# Designing an antibody against a bacterial Fe-S cluster protector protein

The target, Fe-S cluster protector protein: MAEVTCARCEKVGPALDHLPMAGARGTLVRSRICVPCWELWVEESKLLINHHGIEVADPQQRKRLYPIMAEFLKLPEL

The starting antibody Fv, with the heavy and light chains each numbered sequentially: VH: EVQLQQSGPELVKPGASVKISCKTSGYTSKIYDMYWVKQSLGKSLEWIGGNYPELGMTTYKQFFKGKATLTVDKSSSTAYMELRSLTSEDSAVYYCARDKRIRIYVYSFWGQGTSVTVSS VL: DIVMTQSQKFMSTSVGDRVSVTCKSSQNVGNVVAWYQQKPGQSPKALIYSASKRHSGVPDHFTGSGSGTDFTLTISNVQSADLAEYFCQQIYSSSDTFGGGTKLEIK

Co-folded model of the target and the binder:
């Protein structure tokens, strides 16, 4: 099981065993974020989507989540 | 410390419009939602709508669509609510409010309120 | 819109008592419920978020509980300073509806 020093929690923890999303953003997340912190983002994103009525099928609305994700996970914006 | 300063009281005639400002001091977040709330004298709090600048979205309670217009000027850290076609039913205290920098889903900070009185 | 119902408009209590303010949502809102205190002439003040977590600086005699549709704010060892109106709010949907309020009187 691969490990990562997590950018968000600063602890060594289990790395994701798959790309959580396509492209460079998925590679960044897998390389920098532990599984527990990724799961916290998944739960936070559900609240954001529901509270703001975000249509995730619309790429323009979906991409507006990316800066919020970067701040939540303490990652650089791409 | 985050503080929300609202514009002063308004006394207006029916049919007029008012524009209430809400300026944030101590604002450092890239992601701050702004909410607006109405409270008629002796009555409950009523949600009007929210601005979500990072998402480029504005939402309104159905009743306030066409009555209220919510805008934000990020360069001055000032949010605005315009109320149009005022009637006596619009007489209330109006609040701006916002969550913390990282959302915890509560209105953590409130303005002092702006009294609007519509009299004939 | 999700309706938040506070069935008791008024409650009367004495210093030292324990009182529970109830709030019921018309739909499941998980735990995304907040509670506010509003003293006469003042803006609302956040007390509770996520149904049960105290906001910063809130005394520990305020306790929130519940999930789904039924929520309770409990005030233990009531103080005279707790004279206020209390509102629940759901922030689960895109319309952040408030309850009708419960005015707490201290005998």
């Amino acid at each position: 099981m691969a490990e990562v020093t997590c950018a968000r929690c600063e602890k060594v923890g289990p790395a994701l065993d798959h790309l959580p999303m396509a492209g460079a953003r998925g590679t960044l997340v897998r390389s920098r974020i532990c599984v527990p912190c990724w799961e916290l983002w998944v739960e936070e994103s559900k609240l954001l989507i529901n509270h703001h009525g975000i249509e995730v099928a619309d790429p323009q609305q979906r991409k507006r989540l990316y800066p919020i994700m970067a701040e939540f996970l303490k990652l650089p914006e791409l | 410390e985050v503080q929300l300063q609202q514009s002063g009281p308004e006394l207006v005639k029916p049919g007029a419009s008012v524009k209430i400002s809400c300026k944030t001091s101590g604002y450092t977040s890239k992601i701050y939602d702004m909410y607006w709330v109405k409270q008629s004298l002796g009555k409950s709090l009523e949600w009007i709508g929210g601005n979500y600048p990072e998402l480029g979205m504005t939402t309104y309670k159905q009743f306030f669509k066409g009555k209220a217009t919510l805008t934000v000027d990020k360069s001055s850290s000032t949010a605005y609510m315009e109320l149009r076609s005022l009637t006596s039913e619009d007489s209330a205290v109006y609040y701006c409010a916002r969550d913390k920098r990282i959302r915890i889903y509560v209105y953590s900070f409130w303005g002092q309120g702006t009294s609007v009185t519509v009299s004939s | 819109d999700i309706v938040m119902t506070q069935s008791q408009k008024f409650m009367s209590t004495s210093v030292g008592d324990r009182v529970s303010v109830t709030c019921k949502s018309s739909q499941n809102v998980g735990n995304v419920v907040a509670w506010y205190q509003q003293k006469p002439g003042q803006s609302p003040k956040a007390l509770i978020y996520s149904a049960s977590k105290r906001h910063s600086g809130v005394p520990d005699h305020f306790t929130g509980s519940g999930s789904g549709t039924d929520f309770t704010l409990t005030i233990s060892n009531v103080q005279s300073a707790d004279l206020a109106e209390y509102f629940c709010q759901q922030i689960y949907s895109s319309s952040d509806t408030f309850g009708g309020g419960t005015k707490l009187e201290i005998k």

Every structure and binding change described here came from a model's prediction for that variant, not from measurement.

## Around target His51 and His52

The first mutant combined heavy Tyr52Thr with light Asp96Gly. In the template, initially the starting design, the tyrosine lay against target His52, while the aspartate packed against and hydrogen-bonded to target His51. Predicted binding was greatly reduced. No reliable pose emerged. Both substitutions removed material beside the histidines, but their effects could not be separated.

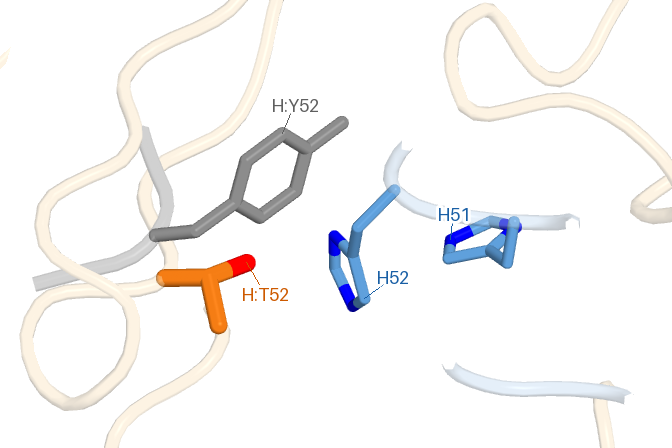
Heavy Tyr52Thr near target His51 and His52, with the old side chain in gray, the new one in orange and target residues in blue. The close-ups each come from a single predicted structure, whose polar contacts are dashed; a bond that most other predictions lack is treated as absent in the text.

Heavy Tyr52Trp, made alone, enlarged the ring resting on target His52. This mutant ranked worse. Tryptophan still touched the histidine but gained no other partner, so its extra bulk may have fitted less well.

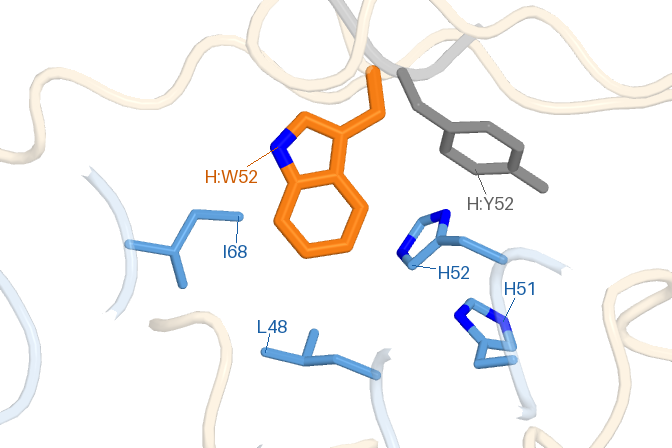
Heavy Tyr52Trp with target Leu48, His51, His52 and Ile68.

Heavy Leu55Phe was paired with light Ile91Arg. The leucine had nestled among target His52, Ile54, Arg64 and Ile68, with a backbone hydrogen bond to Arg64, and the isoleucine had touched target His51. The pair was predicted to bind worse. The model could not place the antibody with confidence. A rigid ring might have crowded the leucine's site, or arginine might have put a charge where a nonpolar contact was needed.

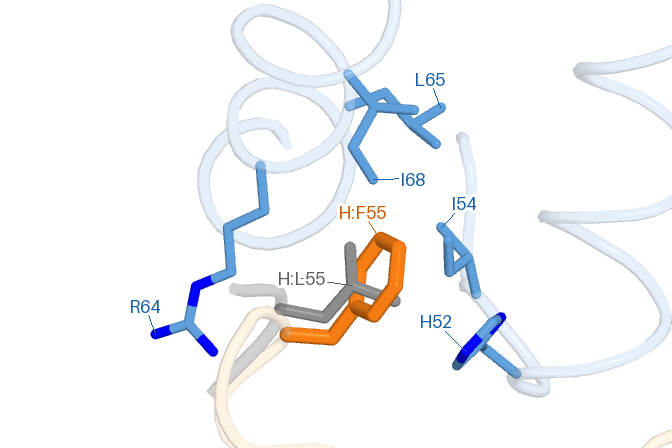
Heavy Leu55Phe with target His52, Ile54, Arg64, Leu65 and Ile68.

Heavy Tyr52Arg and heavy Gly56Tyr replaced the ring on target His52 and a glycine that only grazed target Arg64. Together they were expected to hurt binding. The pose was again uncertain, leaving the lost ring, the added charge and the new bulk as possible causes.

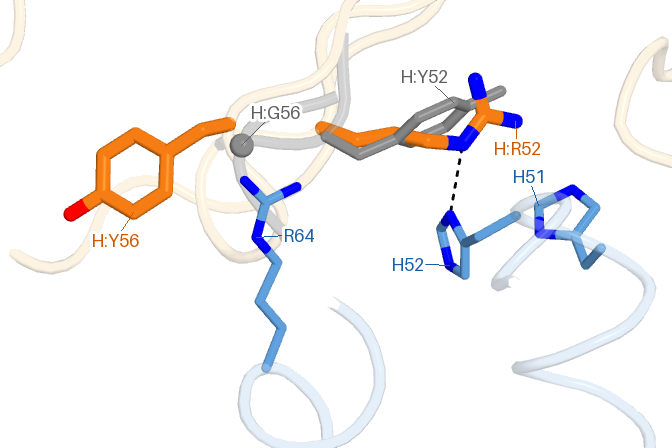
Heavy Tyr52Arg and Gly56Tyr with target His51, His52 and Arg64.

## The helical face and the histidines beside it

The next mutant carried heavy Arg103Phe and light Asp96His. The arginine had leaned on target Leu48, and the aspartate had hydrogen-bonded to target His51. Predicted binding improved, and this mutant became the template.

Heavy Phe103 reached target Trp41, Glu44, Ile68 and Phe72, a largely hydrophobic patch that plausibly suited an aromatic ring better than a charged group. Light His96 hydrogen-bonded to the backbone of target His51. Nearby, heavy Ile102 met target Leu48, heavy Met57 met target Ile54, and light Ser94 formed a backbone hydrogen bond with target Asn50. Heavy Glu54 left target Ile68, and the backbone bonds from heavy Leu55 to target Arg64 and from light Tyr92 to target Asn50 were lost. Neither substitution was tried alone, so the credit belonged to the pair.

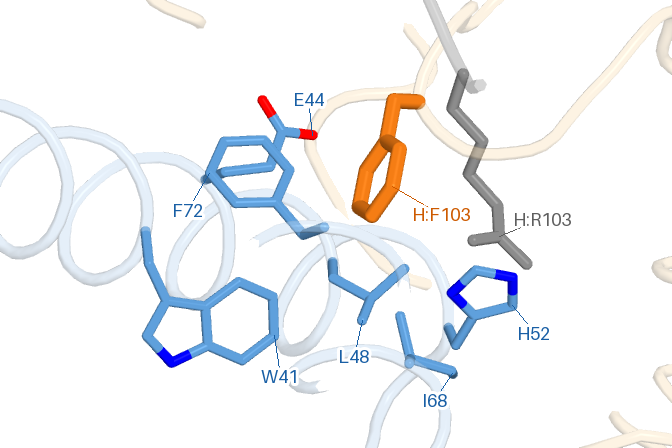
Heavy Arg103Phe with target Trp41, Glu44, Leu48, His52, Ile68 and Phe72.

Heavy Asp33Ile and heavy Phe103Ile then altered a hydrogen-bond partner of target His52 and the ring on the hydrophobic patch. The mutant ranked far below the template. It had no dependable pose. Isoleucine could not supply the aspartate's side-chain bond and offered less surface than phenylalanine, and either loss may have mattered.

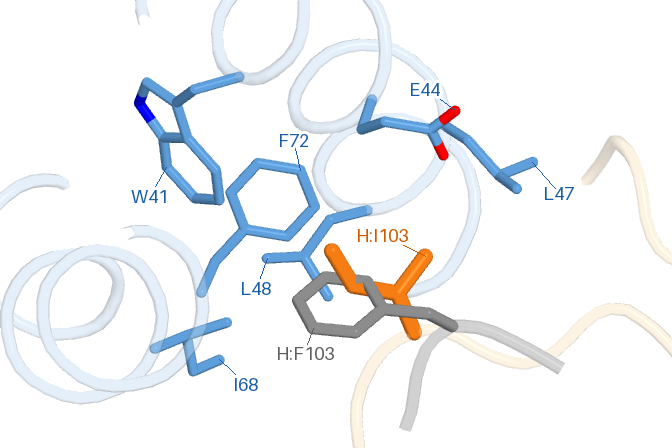
Heavy Phe103Ile with target Trp41, Glu44, Leu47, Leu48, Ile68 and Phe72.

Heavy Tyr105Phe removed the hydroxyl from a residue that hydrogen-bonded to target Glu44 and packed against target Leu47 and His51. Predicted binding was essentially unchanged, and the template kept its tyrosine. Phenylalanine lost the bond, retained both packing partners and added target Leu48. Either the hydroxyl contributed little or the extra packing made up for it.

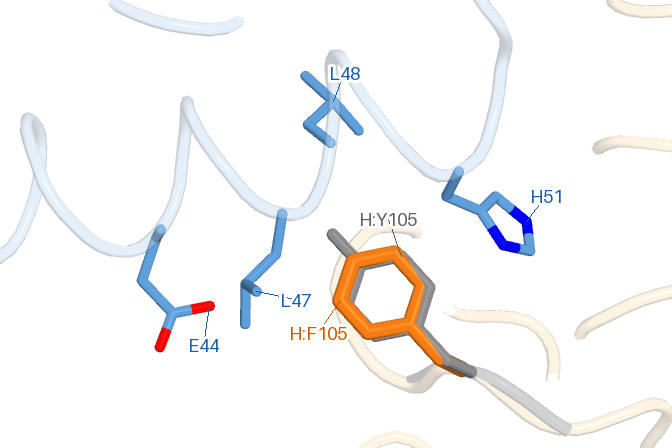
Heavy Tyr105Phe with target Glu44, Leu47, Leu48 and His51.

## The target loop and its flanks

Heavy Met57Tyr changed the residue lying against Ile54 in the target's loop. This single substitution was predicted to bind much worse. Tyrosine formed a hydrogen bond to the backbone of target His52 but gave up the Ile54 contact. The flexible, nonpolar methionine probably followed the loop's shape in a way the ring could not, and the new bond did not compensate.

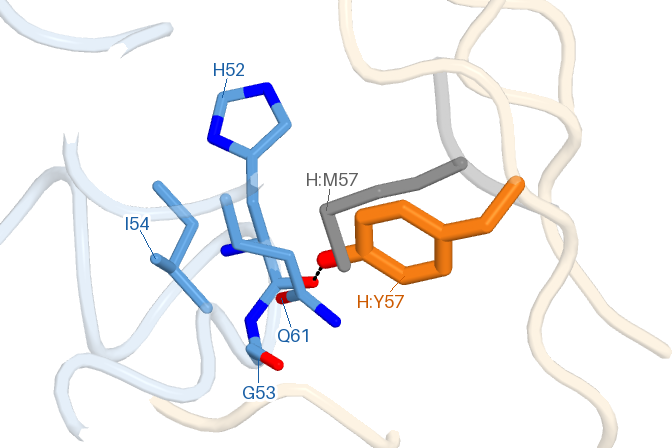
Heavy Met57Tyr with target His52, Gly53, Ile54 and Gln61.

Light Tyr92His concerned a residue whose backbone hydrogen-bonded to the backbone of target His51. The mutant ranked about level with the template and was not adopted. Histidine preserved the bond, as might be expected for an interaction that used no side-chain atoms.

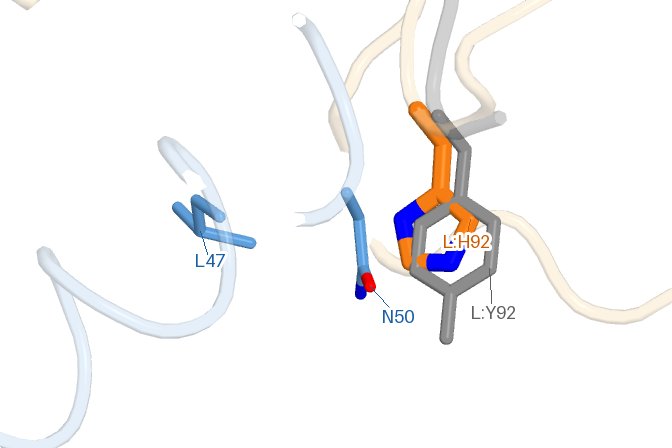
Light Tyr92His with target Leu47 and Asn50.

Heavy Gly56Glu put an acid where glycine had scarcely reached target Arg64. It made no appreciable difference to predicted binding, so glycine stayed. The glutamate did pack against Arg64 and form a salt bridge with it. Such pairs often gain little at a protein surface, where water already satisfies both charges, and that may have applied here.

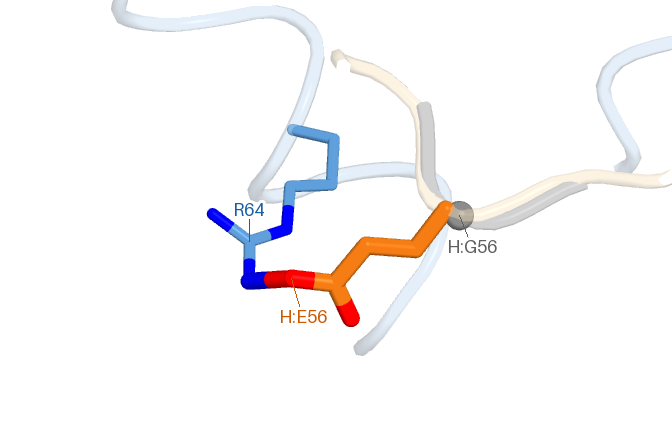
Heavy Gly56Glu with target Arg64.

Heavy Leu55Glu placed the same acid one position earlier, where leucine packed against target His52 and Ile54. Predicted binding fell sharply. No trustworthy pose was found, but a carboxylate would probably have been costly to shield from water against the nonpolar Ile54.

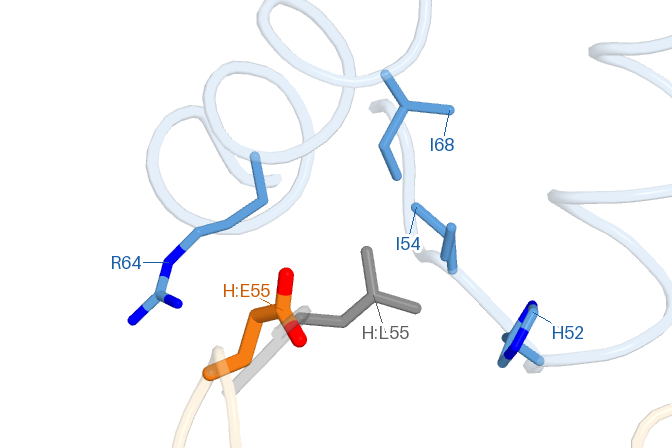
Heavy Leu55Glu, laid onto the earlier design's pose, with target His52, Ile54, Arg64 and Ile68.

## The side chains facing the histidine pair

Heavy Asp33Lys reversed the charge of the residue hydrogen-bonded to target His52. The substitution was expected to hurt binding severely. Yet lysine still hydrogen-bonded to His52 and even packed against it, so the contacts alone did not explain the loss. The site may have needed a short, negatively charged partner.

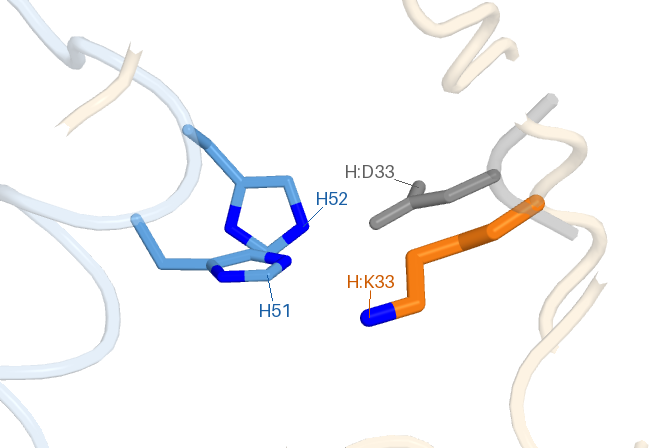
Heavy Asp33Lys with target His51 and His52.

Heavy Asp33Glu, which lengthened that same partner of target His52, came with heavy Gly56Tyr at the fringe of target Arg64. This mutant ranked far worse. Glutamate bonded to target His51 instead, and the tyrosine made only a glancing contact with Arg64. Heavy Leu55 lost its packing on target His52 and Ile54, while heavy Met57 gained contact with Arg64. The longer acid may have shifted the fit, although the tyrosine could also have been responsible.

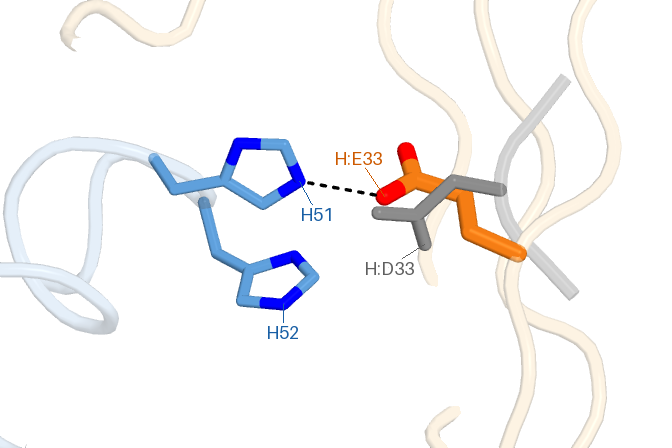
Heavy Asp33Glu with target His51 and His52.

Heavy Tyr52Thr returned, now with heavy Pro53Tyr. The original tyrosine rested on target His52, and the proline just brushed target Arg64. The combination was predicted to bind far worse. Threonine still touched His52, whereas the new tyrosine found no lasting partner. A smaller contact surface at heavy position 52, or the loss of proline's constraint on the loop, could have accounted for this.

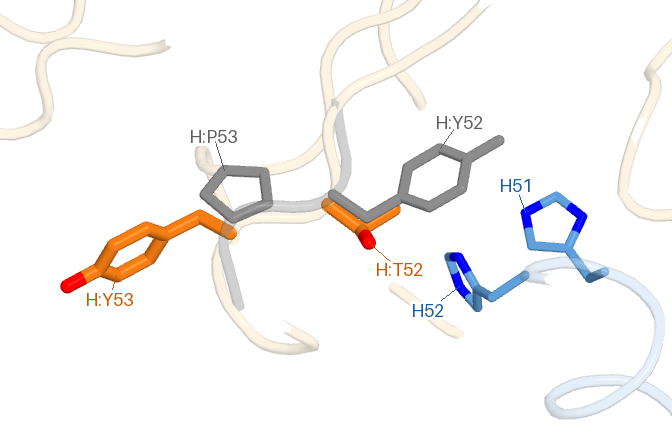
Heavy Tyr52Thr and Pro53Tyr with target His51 and His52.

Heavy Tyr35Lys was combined with light Ser94Asp. In the template, the tyrosine hydrogen-bonded to target His51, and the serine made a backbone-to-backbone bond with target Asn50. A large drop in predicted binding followed. The complex had no convincing pose. Both substitutions brought charge to previously neutral contacts, and either might have been poorly accommodated.

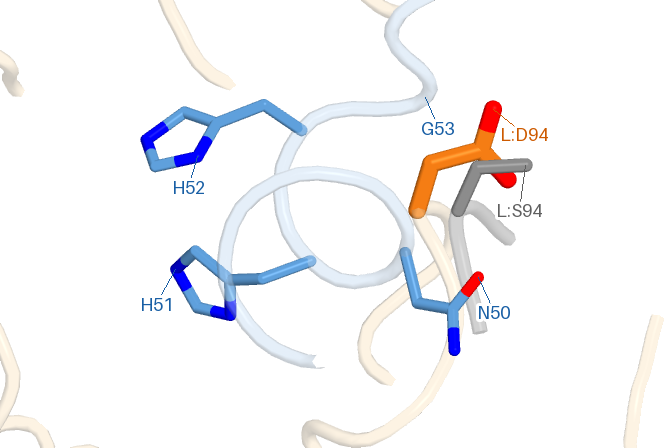
Light Ser94Asp with target Asn50, His51, His52 and Gly53.

Heavy Tyr35Asn and heavy Tyr105Glu replaced two rings beside target His51. The first had hydrogen-bonded to it, and the second had packed against it and target Leu47 while bonding to target Glu44. The mutant ranked much worse. Without a reliable pose, the cause remained open: asparagine may have been too short to reach His51, and glutamate may have both lost the ring's packing and repelled Glu44.

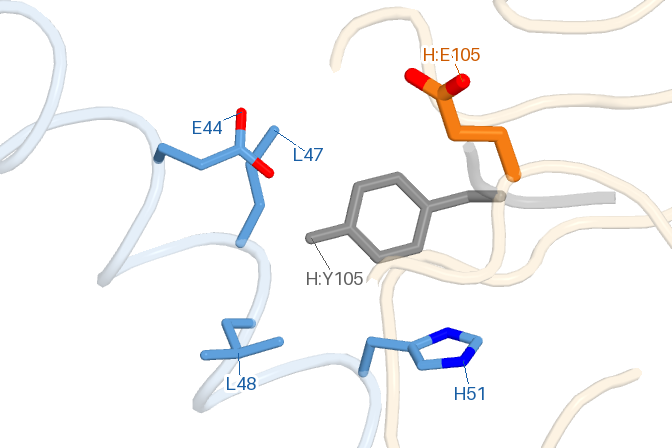
Heavy Tyr105Glu, laid onto the earlier design's pose, with target Glu44, Leu47, Leu48 and His51.

## Along the target's helices

Heavy Glu54Arg reversed the charge of a residue that made a backbone hydrogen bond to target Arg64. The mutant was predicted to bind better and became the new template. Arginine only skimmed target Arg64 and Ile68, so direct contacts offered no clear explanation. A longer-range attraction to target Glu71 or a small adjustment of the antibody loop was possible, but neither was demonstrated.

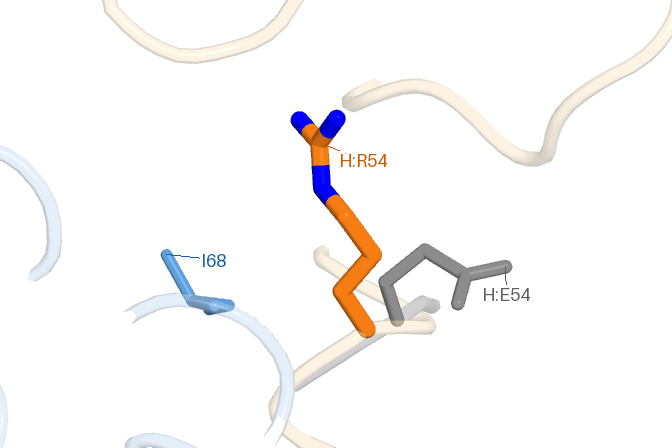
Heavy Glu54Arg with target Ile68.

Heavy Ser29Ile was then tried with heavy Tyr105Phe. The serine had no persistent target contact, while the tyrosine bonded to target Glu44 and packed against Glu44, Leu47 and His51. Predicted binding stayed about the same, and neither substitution was kept. Isoleucine likewise found no steady partner, and phenylalanine again traded Glu44 for Leu48. Heavy Phe103 gained packing on target Trp41 and Leu48, and light Val32 on target Leu47. The extra contacts brought no net benefit, consistent with the earlier result for heavy Tyr105Phe alone.

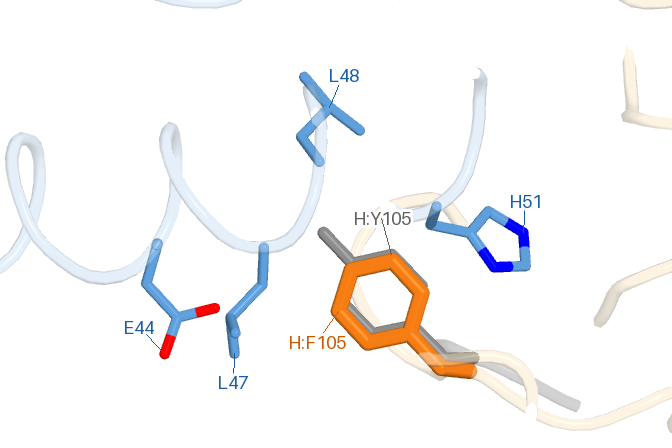
Heavy Tyr105Phe with target Glu44, Leu47, Leu48 and His51.

## What the target wants from a binder

The best design carried heavy Glu54Arg, heavy Arg103Phe and light Asp96His. It ranked far better than the start, with a moderately confident predicted interface.

Its sequence: VH: EVQLQQSGPELVKPGASVKISCKTSGYTSKIYDMYWVKQSLGKSLEWIGGNYPRLGMTTYKQFFKGKATLTVDKSSSTAYMELRSLTSEDSAVYYCARDKRIFIYVYSFWGQGTSVTVSS VL: DIVMTQSQKFMSTSVGDRVSVTCKSSQNVGNVVAWYQQKPGQSPKALIYSASKRHSGVPDHFTGSGSGTDFTLTISNVQSADLAEYFCQQIYSSSHTFGGGTKLEIK

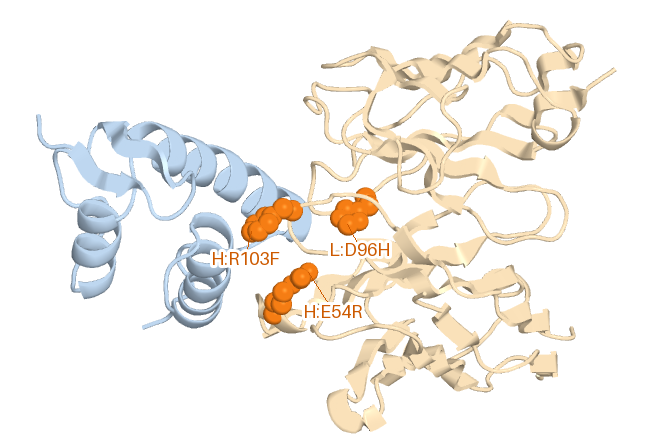
The whole final complex, with the target in pale blue, the antibody in pale orange and side chains that differ from the start as orange spheres.

The predictions favored a close fit around target His51 and His52. Heavy Asp33 and Tyr52 met His52, while heavy Tyr35 and light Ile91, Tyr92 and His96 surrounded His51. A short acid at heavy 33 and tyrosine at heavy 52 outranked every alternative tried, although only lysine at 33 and tryptophan at 52 were tested alone. Heavy Tyr35 was replaced only in double mutants, both predicted to bind far worse. Light 92, which bonded through its backbone, accepted histidine as well as tyrosine.

Beside the histidines, the predictions favored nonpolar packing: heavy Leu55 and Met57 against target Ile54, heavy Ile102 against target Leu48 and Ile68, and heavy Phe103 against target Glu44, Ile68 and Phe72. The benefit of Phe103 was seen only together with light His96. Heavy 105 appeared to want an aromatic ring against target Leu47 and His51, with the hydroxyl optional. At the edge, arginine was preferred to glutamate at heavy 54, and heavy Lys30 formed a salt bridge with target Glu71 that no mutant tested directly.

The clearest things to avoid, by these predictions, were a positive charge at heavy 33, an acid at heavy 55 and tyrosine at heavy 57. An added hydrogen bond or salt bridge did not by itself improve predicted binding, so preserving the fit around the histidines and the neighboring nonpolar surface was the better guide.